Student: A lone tyrosine is the only aromatic residue in this site on a carboxypeptidase regulatory-like domain-containing protein from Gimesia.

The target sequence: MKLQTCLMLILYSAAVIGLGGCNNQSTFERTQVEGVVTLNGNPVEQGVITFIPAGKGASAGAKIESGKFAIPKETGPSPGEYKVEIDSSIPTGKQILDTDGETMVTEYENGIPPRFNRQTELTVTLKEGNNQQLFDLETK

The starting 68-residue minibinder: MVYRLSDNLRIRVLPIDDPEMADYVEVIIIKYTEDGSDVKIVKANVKKSDLRKYLERVARENGVEFNQ

Backbone model:
């Protein structure tokens, strides 16, 4: 009932435990994400789109230019569930002084409602391979 | 790179697709008002060698610490 009995039980349990599991050997793979963003039917001329993982992981993002964005596979997010933040960049026509007190930078306004960025309600599931996304946003 | 320094401050650091700007990155600063009714965005080109000091200044100007 001592050491030998424990070894037999361990070996027996290992043989029996092999029944119910799927060996899901997924390969880690980055996704490519691309798509379009409109606001009230108009392409978002300039902006930023960000994919924020619902769990652990790194965010990924791209510029929006002429209503389009693309994240190449080499820098793309892992498959999974993401919140999406979308901000537009509308020039105010002003230059403002940067934090160094010396450099002038351009000021922009955001035309996208908070429910699509800071308080985002947008979620997507990204799959292995290529993901085509369409964001038809409305200010209402 | 994506930095969320507070509920009201987001920073994106992006490469610049211009070989003449190889020593620079674009920094996009997104500021929200506390009630979310107004959002300001600032874009700046920052030398890579100055990036950490720049981010620390932005954080300090907005009353937060840059803890990277």
């Amino acid at each position: 009932m001592k050491l030998q009995t424990c070894l037999m039980l361990i070996l027996y349990s290992a043989a029996v435990i092999g029944l119910g599991g799927c060996n899901n050997q997924s390969t880690f793979e980055r996704t490519q994400v691309e798509g379009v963003v409109t606001l009230n039917g108009n392409p978002v001329e300039q902006g930023v789109i960000t994919f924020i993982p619902a769990g652990k992981g790194a965010s990924a993002g791209a510029k929006i230019e002429s209503g389009k964005f693309a994240i190449p596979k080499e820098t793309g997010p892992s498959p999974g569930e993401y919140k999406v933040e979308i901000d537009s960049s509308i020039p105010t026509g002003k230059q403002i002084l940067d934090t160094d007190g010396e450099t002038m930078v351009t000021e922009y306004e955001n035309g996208i409602p908070p429910r699509f960025n800071r308080q985002t309600e947008l979620t997507v599931t990204l799959k292995e391979g290529n993901n085509q996304q369409l964001f038809d946003l409305e200010t209402k | 790179m994506v930095y969320r320094l507070s509920d009201n401050l987001r920073i994106r650091v992006l490469p610049i697709d211009d070989p003449e700007m190889a020593d620079y990155v674009e920094v996009i600063i997104i500021k929200y008002t506390e009630d979310g009714s107004d959002v300001k965005i600032v874009k700046a080109n920052v030398k890579k060698s100055d990036l950490r000091k720049y981010l620390e200044r932005v954080a300090r100007e907005n009353g937060v610490e840059f803890n990277q």

How is each round judged?

Tutor: Against the template, the best design so far. Every structure and binding effect here is computed, and none is measured.

Student: The starting binder has no reliable pose, so its contacts are unknown. How does V58S, in its helix, change affinity?

Tutor: Probably lowers it. The pose stays uncertain, so contacts cannot say why.

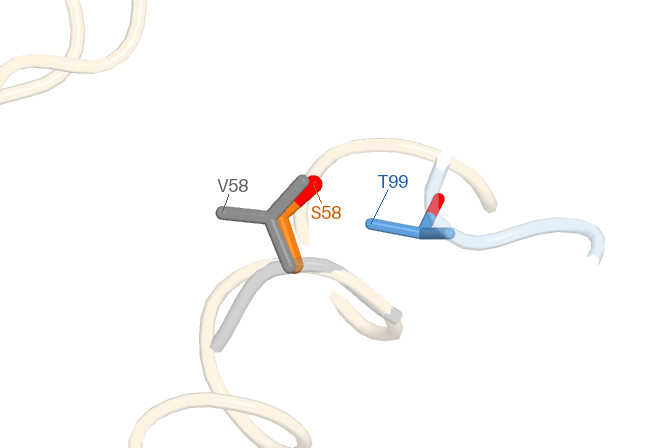
V58S near target Thr99, with the old side chain gray, the new one orange and target residues blue. Each close-up shows one of several predicted models, with close polar atoms joined by dashes; a bond that most other predictions lack is treated as absent in the text.

Student: Is binding impaired by K43E, on the binder's fourth strand?

Tutor: Yes, it is predicted to be. The charge reverses, but there is still no trustworthy pose to interpret.

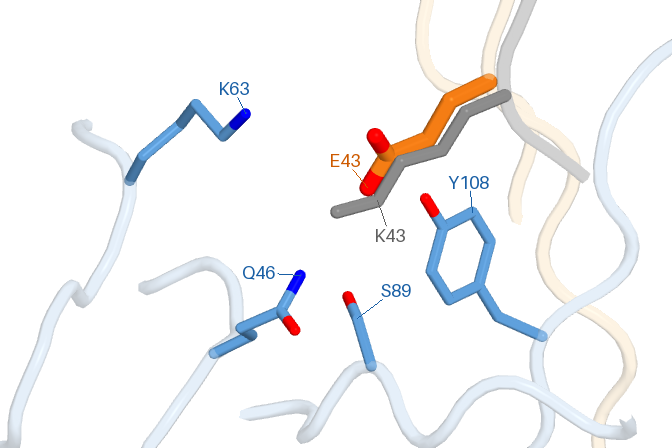
K43E with target Gln46, Lys63, Ser89 and Tyr108.

Student: Does R10Q, on the second strand, lose or gain affinity?

Tutor: It loses predicted affinity. A positive charge goes, and the binder's placement remains unresolved.

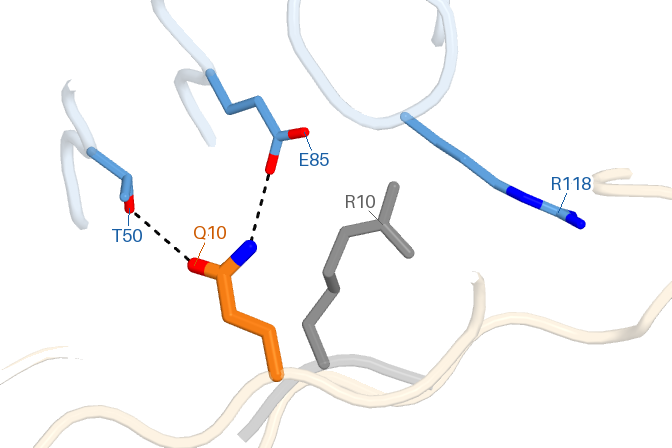
R10Q with target Thr50, Glu85 and Arg118.

Student: What would you expect from A44I, on the fourth strand?

Tutor: Expect weaker binding. Isoleucine adds bulk, though without a settled pose the cause is unclear.

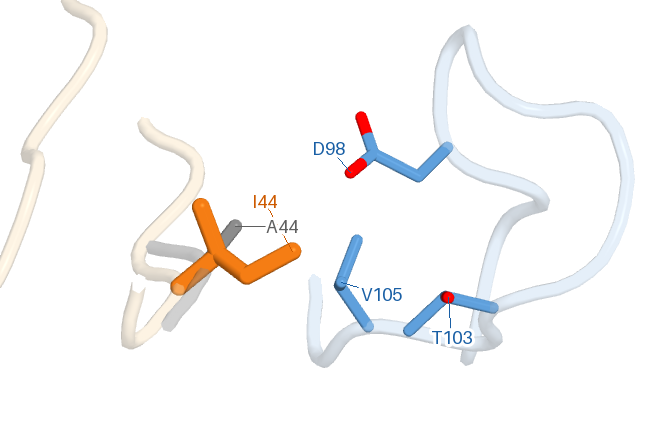
A44I with target Asp98, Thr103 and Val105.

Student: How does L14F, on the second strand of the starting design, change affinity?

Tutor: Probably raises it greatly. A defined pose appears, with binder Phe14 against target Val48, Ala62 and Lys63. The broad ring may cover their nonpolar surfaces better than leucine does. This becomes the template.

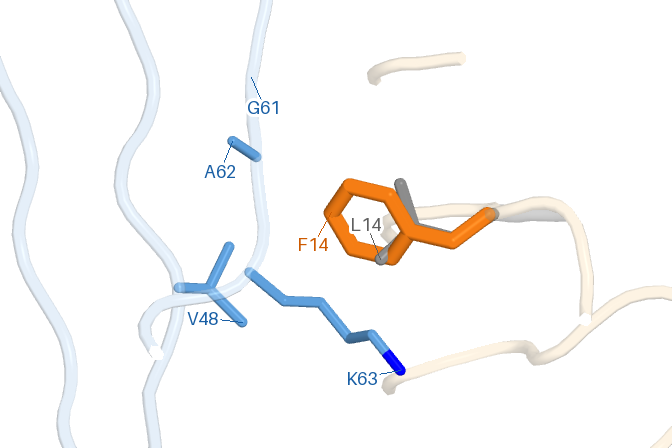
L14F with target Val48, Gly61, Ala62 and Lys63.

Student: Nearby, binder Arg12 touches target Val48, hydrogen-bonds to Thr50 and forms a salt bridge with Glu85. Binder Ile41, on the fourth strand, pairs backbones with target Tyr108 and touches Asn110. Is binding impaired by R12E/I41V?

Tutor: Yes, in the prediction. Glu12 keeps only target Thr50, and Val41 only Tyr108. An acid near target Glu85 may be repelled, and valine fills less space, but the round cannot separate these effects.

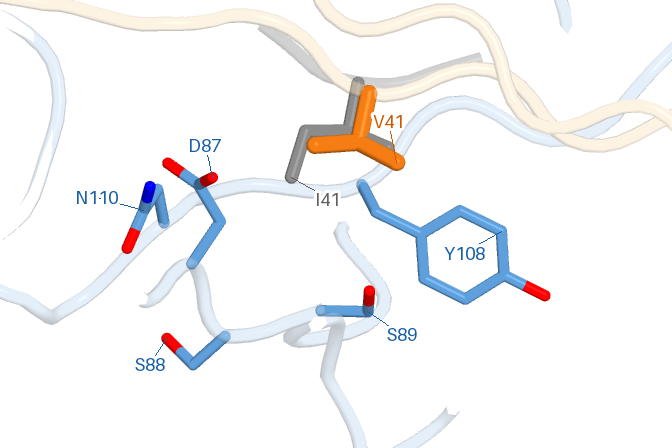
I41V with target Ser89, Tyr108 and Asn110.

Student: Binder loop residue Asp7 has a backbone hydrogen bond with target Arg118, while binder Lys43 bonds to target Gln46 and lies against Tyr108. Does D7T/K43W lose or gain affinity?

Tutor: It loses a great deal of predicted affinity. Thr7 only grazes target Arg118. Trp43 adds contacts with target Lys63 and Ser89, but binder Val39 loses its backbone bond to target Asn110. The bulky ring may disturb the strand pairing, though either replacement could be responsible.

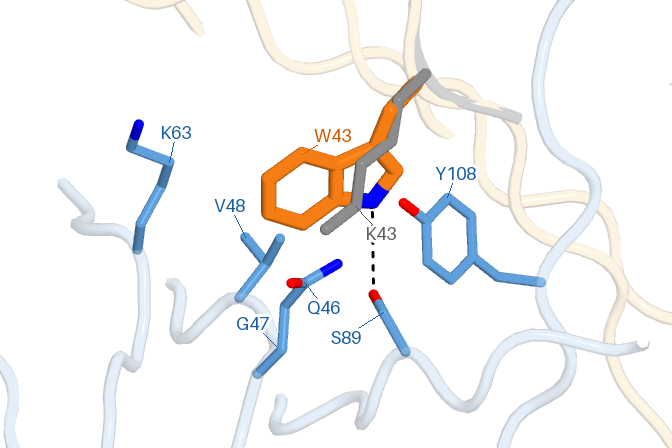
K43W with target Gln46, Lys63, Ser89 and Tyr108.

Student: Binder Ala44 just brushes target Asp98 and Val105. What would you expect from A44F?

Tutor: Expect much weaker binding. The ring reaches target Thr103 and Val105, but the binder's helix loses packing against target Asp98 and Thr99. Since isoleucine also fares worse, room here seems limited.

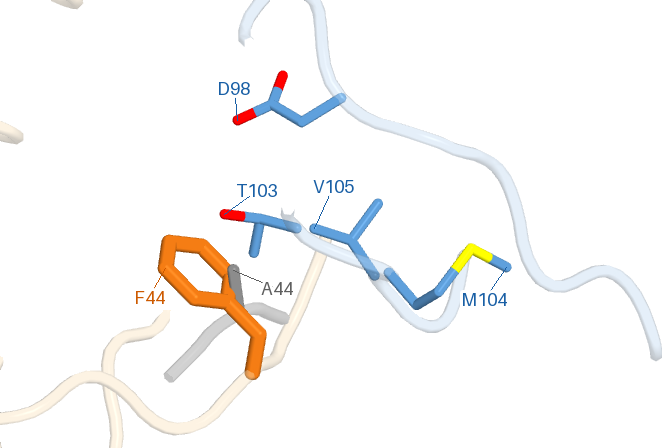
A44F with target Asp98, Thr103, Met104 and Val105.

Student: Binder Arg12 still meets target Val48, Thr50 and Glu85, and binder Val42, on the fourth strand, rests on target Val105. How does R12L/V42Y change affinity?

Tutor: Probably raises it. Leu12 gives up the polar bonds but keeps target Val48, which binder Ile30 now touches in place of Phe14. Tyr42 spans target Val105 and Glu107. Better packing may outweigh the lost bonds, though neither replacement can be credited alone. Both join the template.

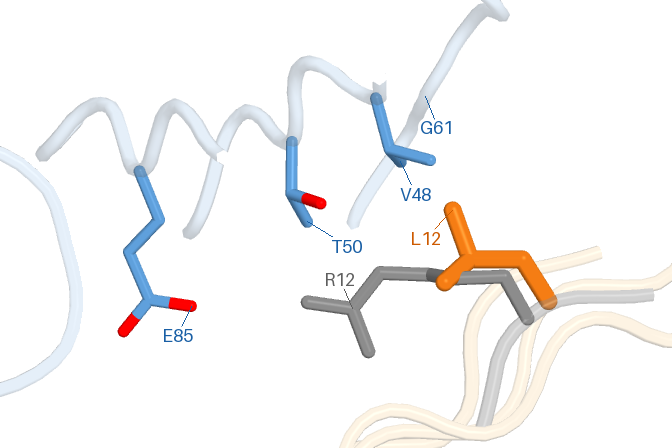
R12L with target Val48, Thr50, Gly61 and Glu85.

Student: In the binder's helix, Tyr54 hydrogen-bonds to target Asp98 and touches Thr103, while Arg57 forms salt bridges with target Asp98 and Asp100 and bonds to Thr99. Is binding impaired by Y54T/R57Y?

Tutor: Yes, modelled binding weakens. Neither new residue keeps a lasting contact. Threonine is probably too short to reach, and tyrosine lacks the charge that suits this acidic loop.

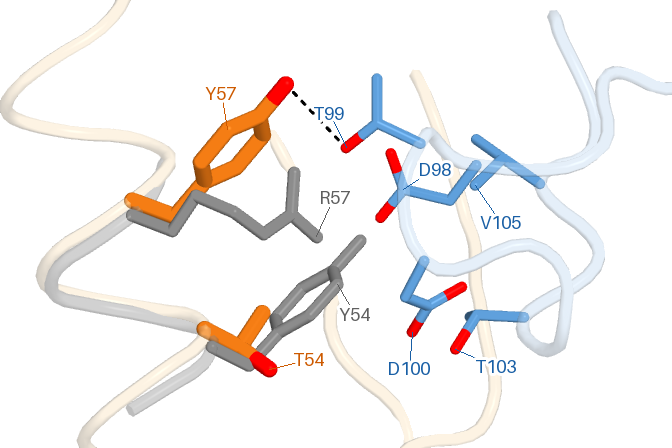
Y54T/R57Y with target Asp98, Thr99, Asp100 and Thr103.

Student: Binder Asp7 now only skims target Arg118, and binder Phe14 covers target Gly61, Ala62 and Lys63. Does D7W/F14H lose or gain affinity?

Tutor: Predicted affinity falls sharply. Trp7 lies against target Arg118 and makes a backbone hydrogen bond with it, but His14 retains only target Lys63. The smaller, more polar ring plausibly covers that patch poorly, although the tryptophan may also contribute.

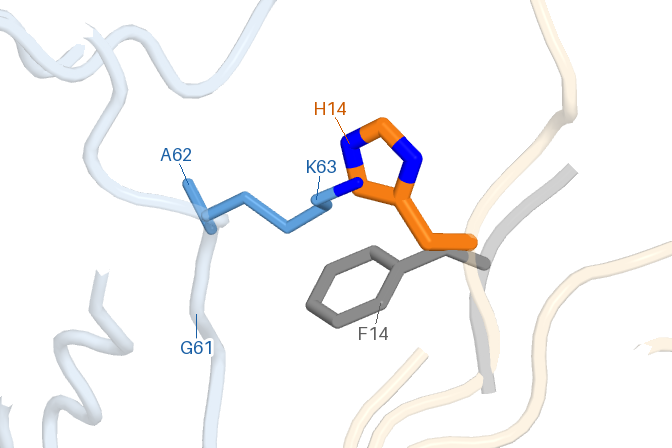
F14H with target Gly61, Ala62 and Lys63.

Student: Binder Tyr32, on the third strand, hydrogen-bonds to target Asp87 and nestles against Asn117 and Arg118. What would you expect from Y32H?

Tutor: Expect far weaker binding. His32 keeps only target Arg118, probably because it cannot match the reach of tyrosine's ring and hydroxyl.

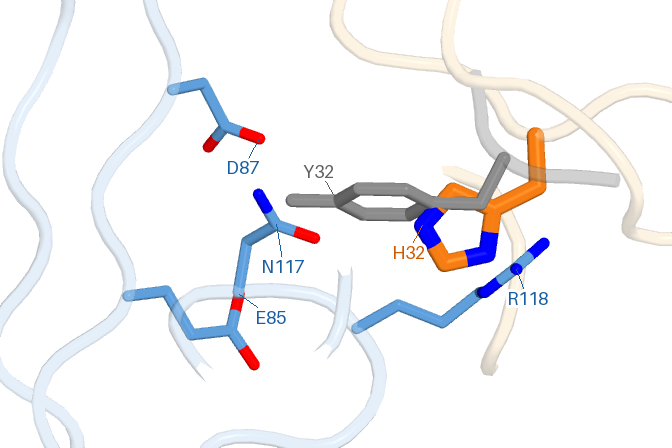
Y32H with target Glu85, Asp87, Asn117 and Arg118.

Student: Binder Asn45, on the fourth strand, hardly reaches target Thr103. How does N45D change affinity?

Tutor: Probably leaves it about unchanged. Aspartate makes the same glancing contact, apparently too peripheral to matter. The template keeps asparagine.

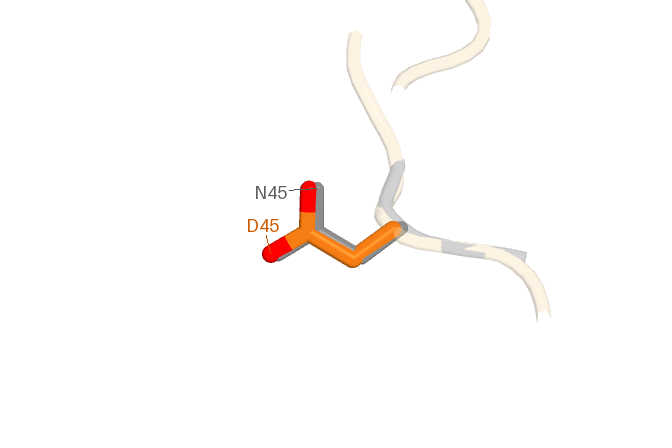
N45D, with no target residue close enough to draw.

Student: Binder Arg4, on the first strand, makes only faint contact with target Ile52. Is binding impaired by R4I?

Tutor: Not at all; it is predicted to improve. Ile4 settles against target Ile52, a nonpolar partner that likely suits it better than it suits arginine. The template takes this replacement.

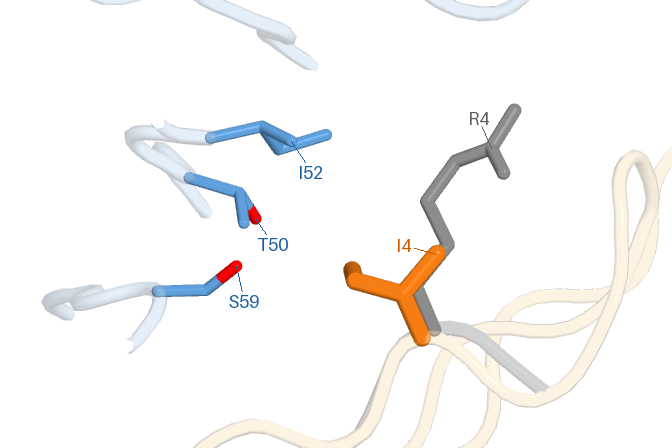
R4I with target Thr50, Ile52 and Ser59.

Student: Binder Tyr54 still bonds to target Asp98 and touches Thr103. Does Y54R lose or gain affinity?

Tutor: Neither, as modelled. Arg54 forms salt bridges with target Asp98 and Asp100 and bonds to Thr103. The cost of ordering and desolvating a flexible, charged side chain may offset those gains. The template keeps tyrosine.

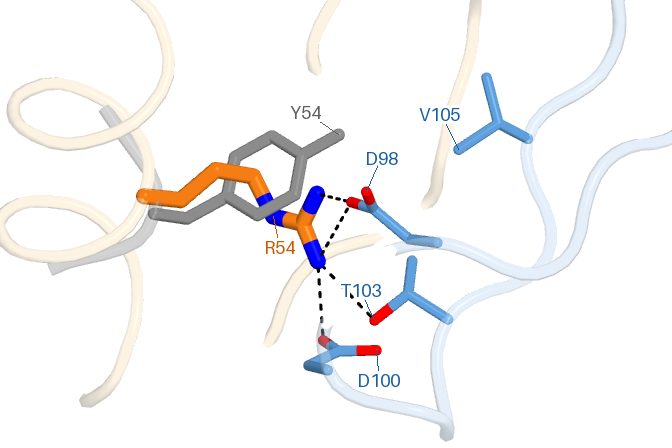
Y54R with target Asp98, Asp100, Thr103 and Val105.

Student: Binder Val2, on the first strand, sits against target Ser59 and Ala60. What would you expect from V2L?

Tutor: Expect roughly unchanged binding. Leucine keeps both contacts and adds target Thr50, but valine seems sufficient and stays.

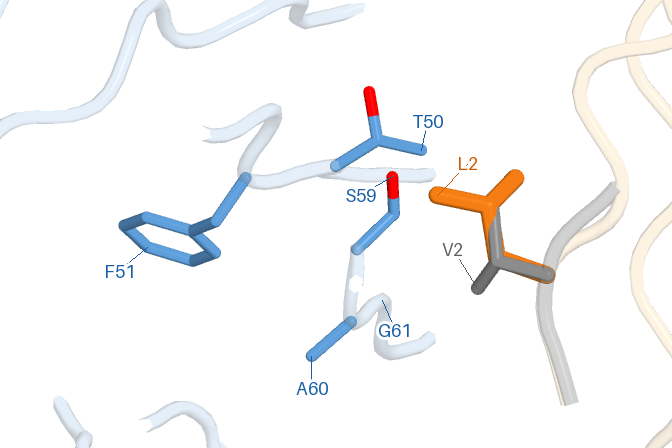
V2L with target Thr50, Ser59 and Ala60.

Student: Which design ranks best overall?

Tutor: The one carrying R4I/R12L/L14F/V42Y, which has a confidently modelled interface and is predicted to bind far better than the start.

Its sequence: MVYILSDNLRILVFPIDDPEMADYVEVIIIKYTEDGSDVKIYKANVKKSDLRKYLERVARENGVEFNQ

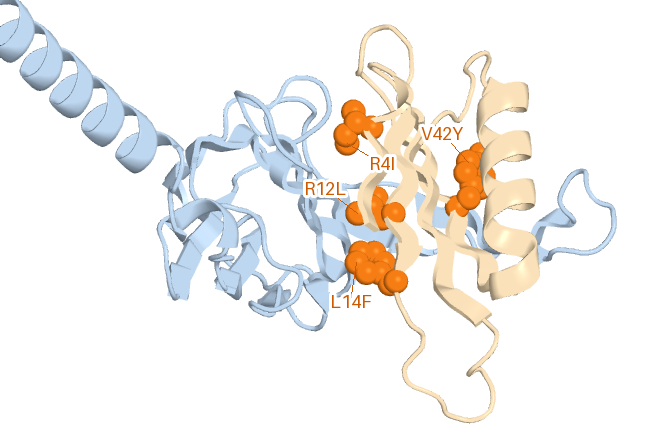
The whole final complex, with the target pale blue, the binder pale orange and side chains that differ from the start as orange spheres.

Student: So what does this target want from a binder?

Tutor: The predictions favor nonpolar cover for the target strands around Val48, Ile52 and Ala62: binder Phe14 above all, then Ile4, and Leu12 as judged together with Tyr42. Binder Ile41 and Lys43 pair backbones with target Tyr108 and Thr106, with Tyr42 packing between them. Binder Tyr32 supplies a ring long enough to hydrogen-bond with target Asp87. The target's acidic loop seems to prefer long hydrogen-bond donors, with tyrosine or arginine at binder position 54 and arginine at 57.

In the binder, the predictions disfavor bulk at 44, histidine at 32, glutamate at 43, glutamine at 10 and serine at 58. Histidine at 14, glutamate at 12 and tryptophan at 43 are suspect, though seen only in paired replacements. Extra contacts alone do not ensure better predicted binding, especially when they displace existing ones.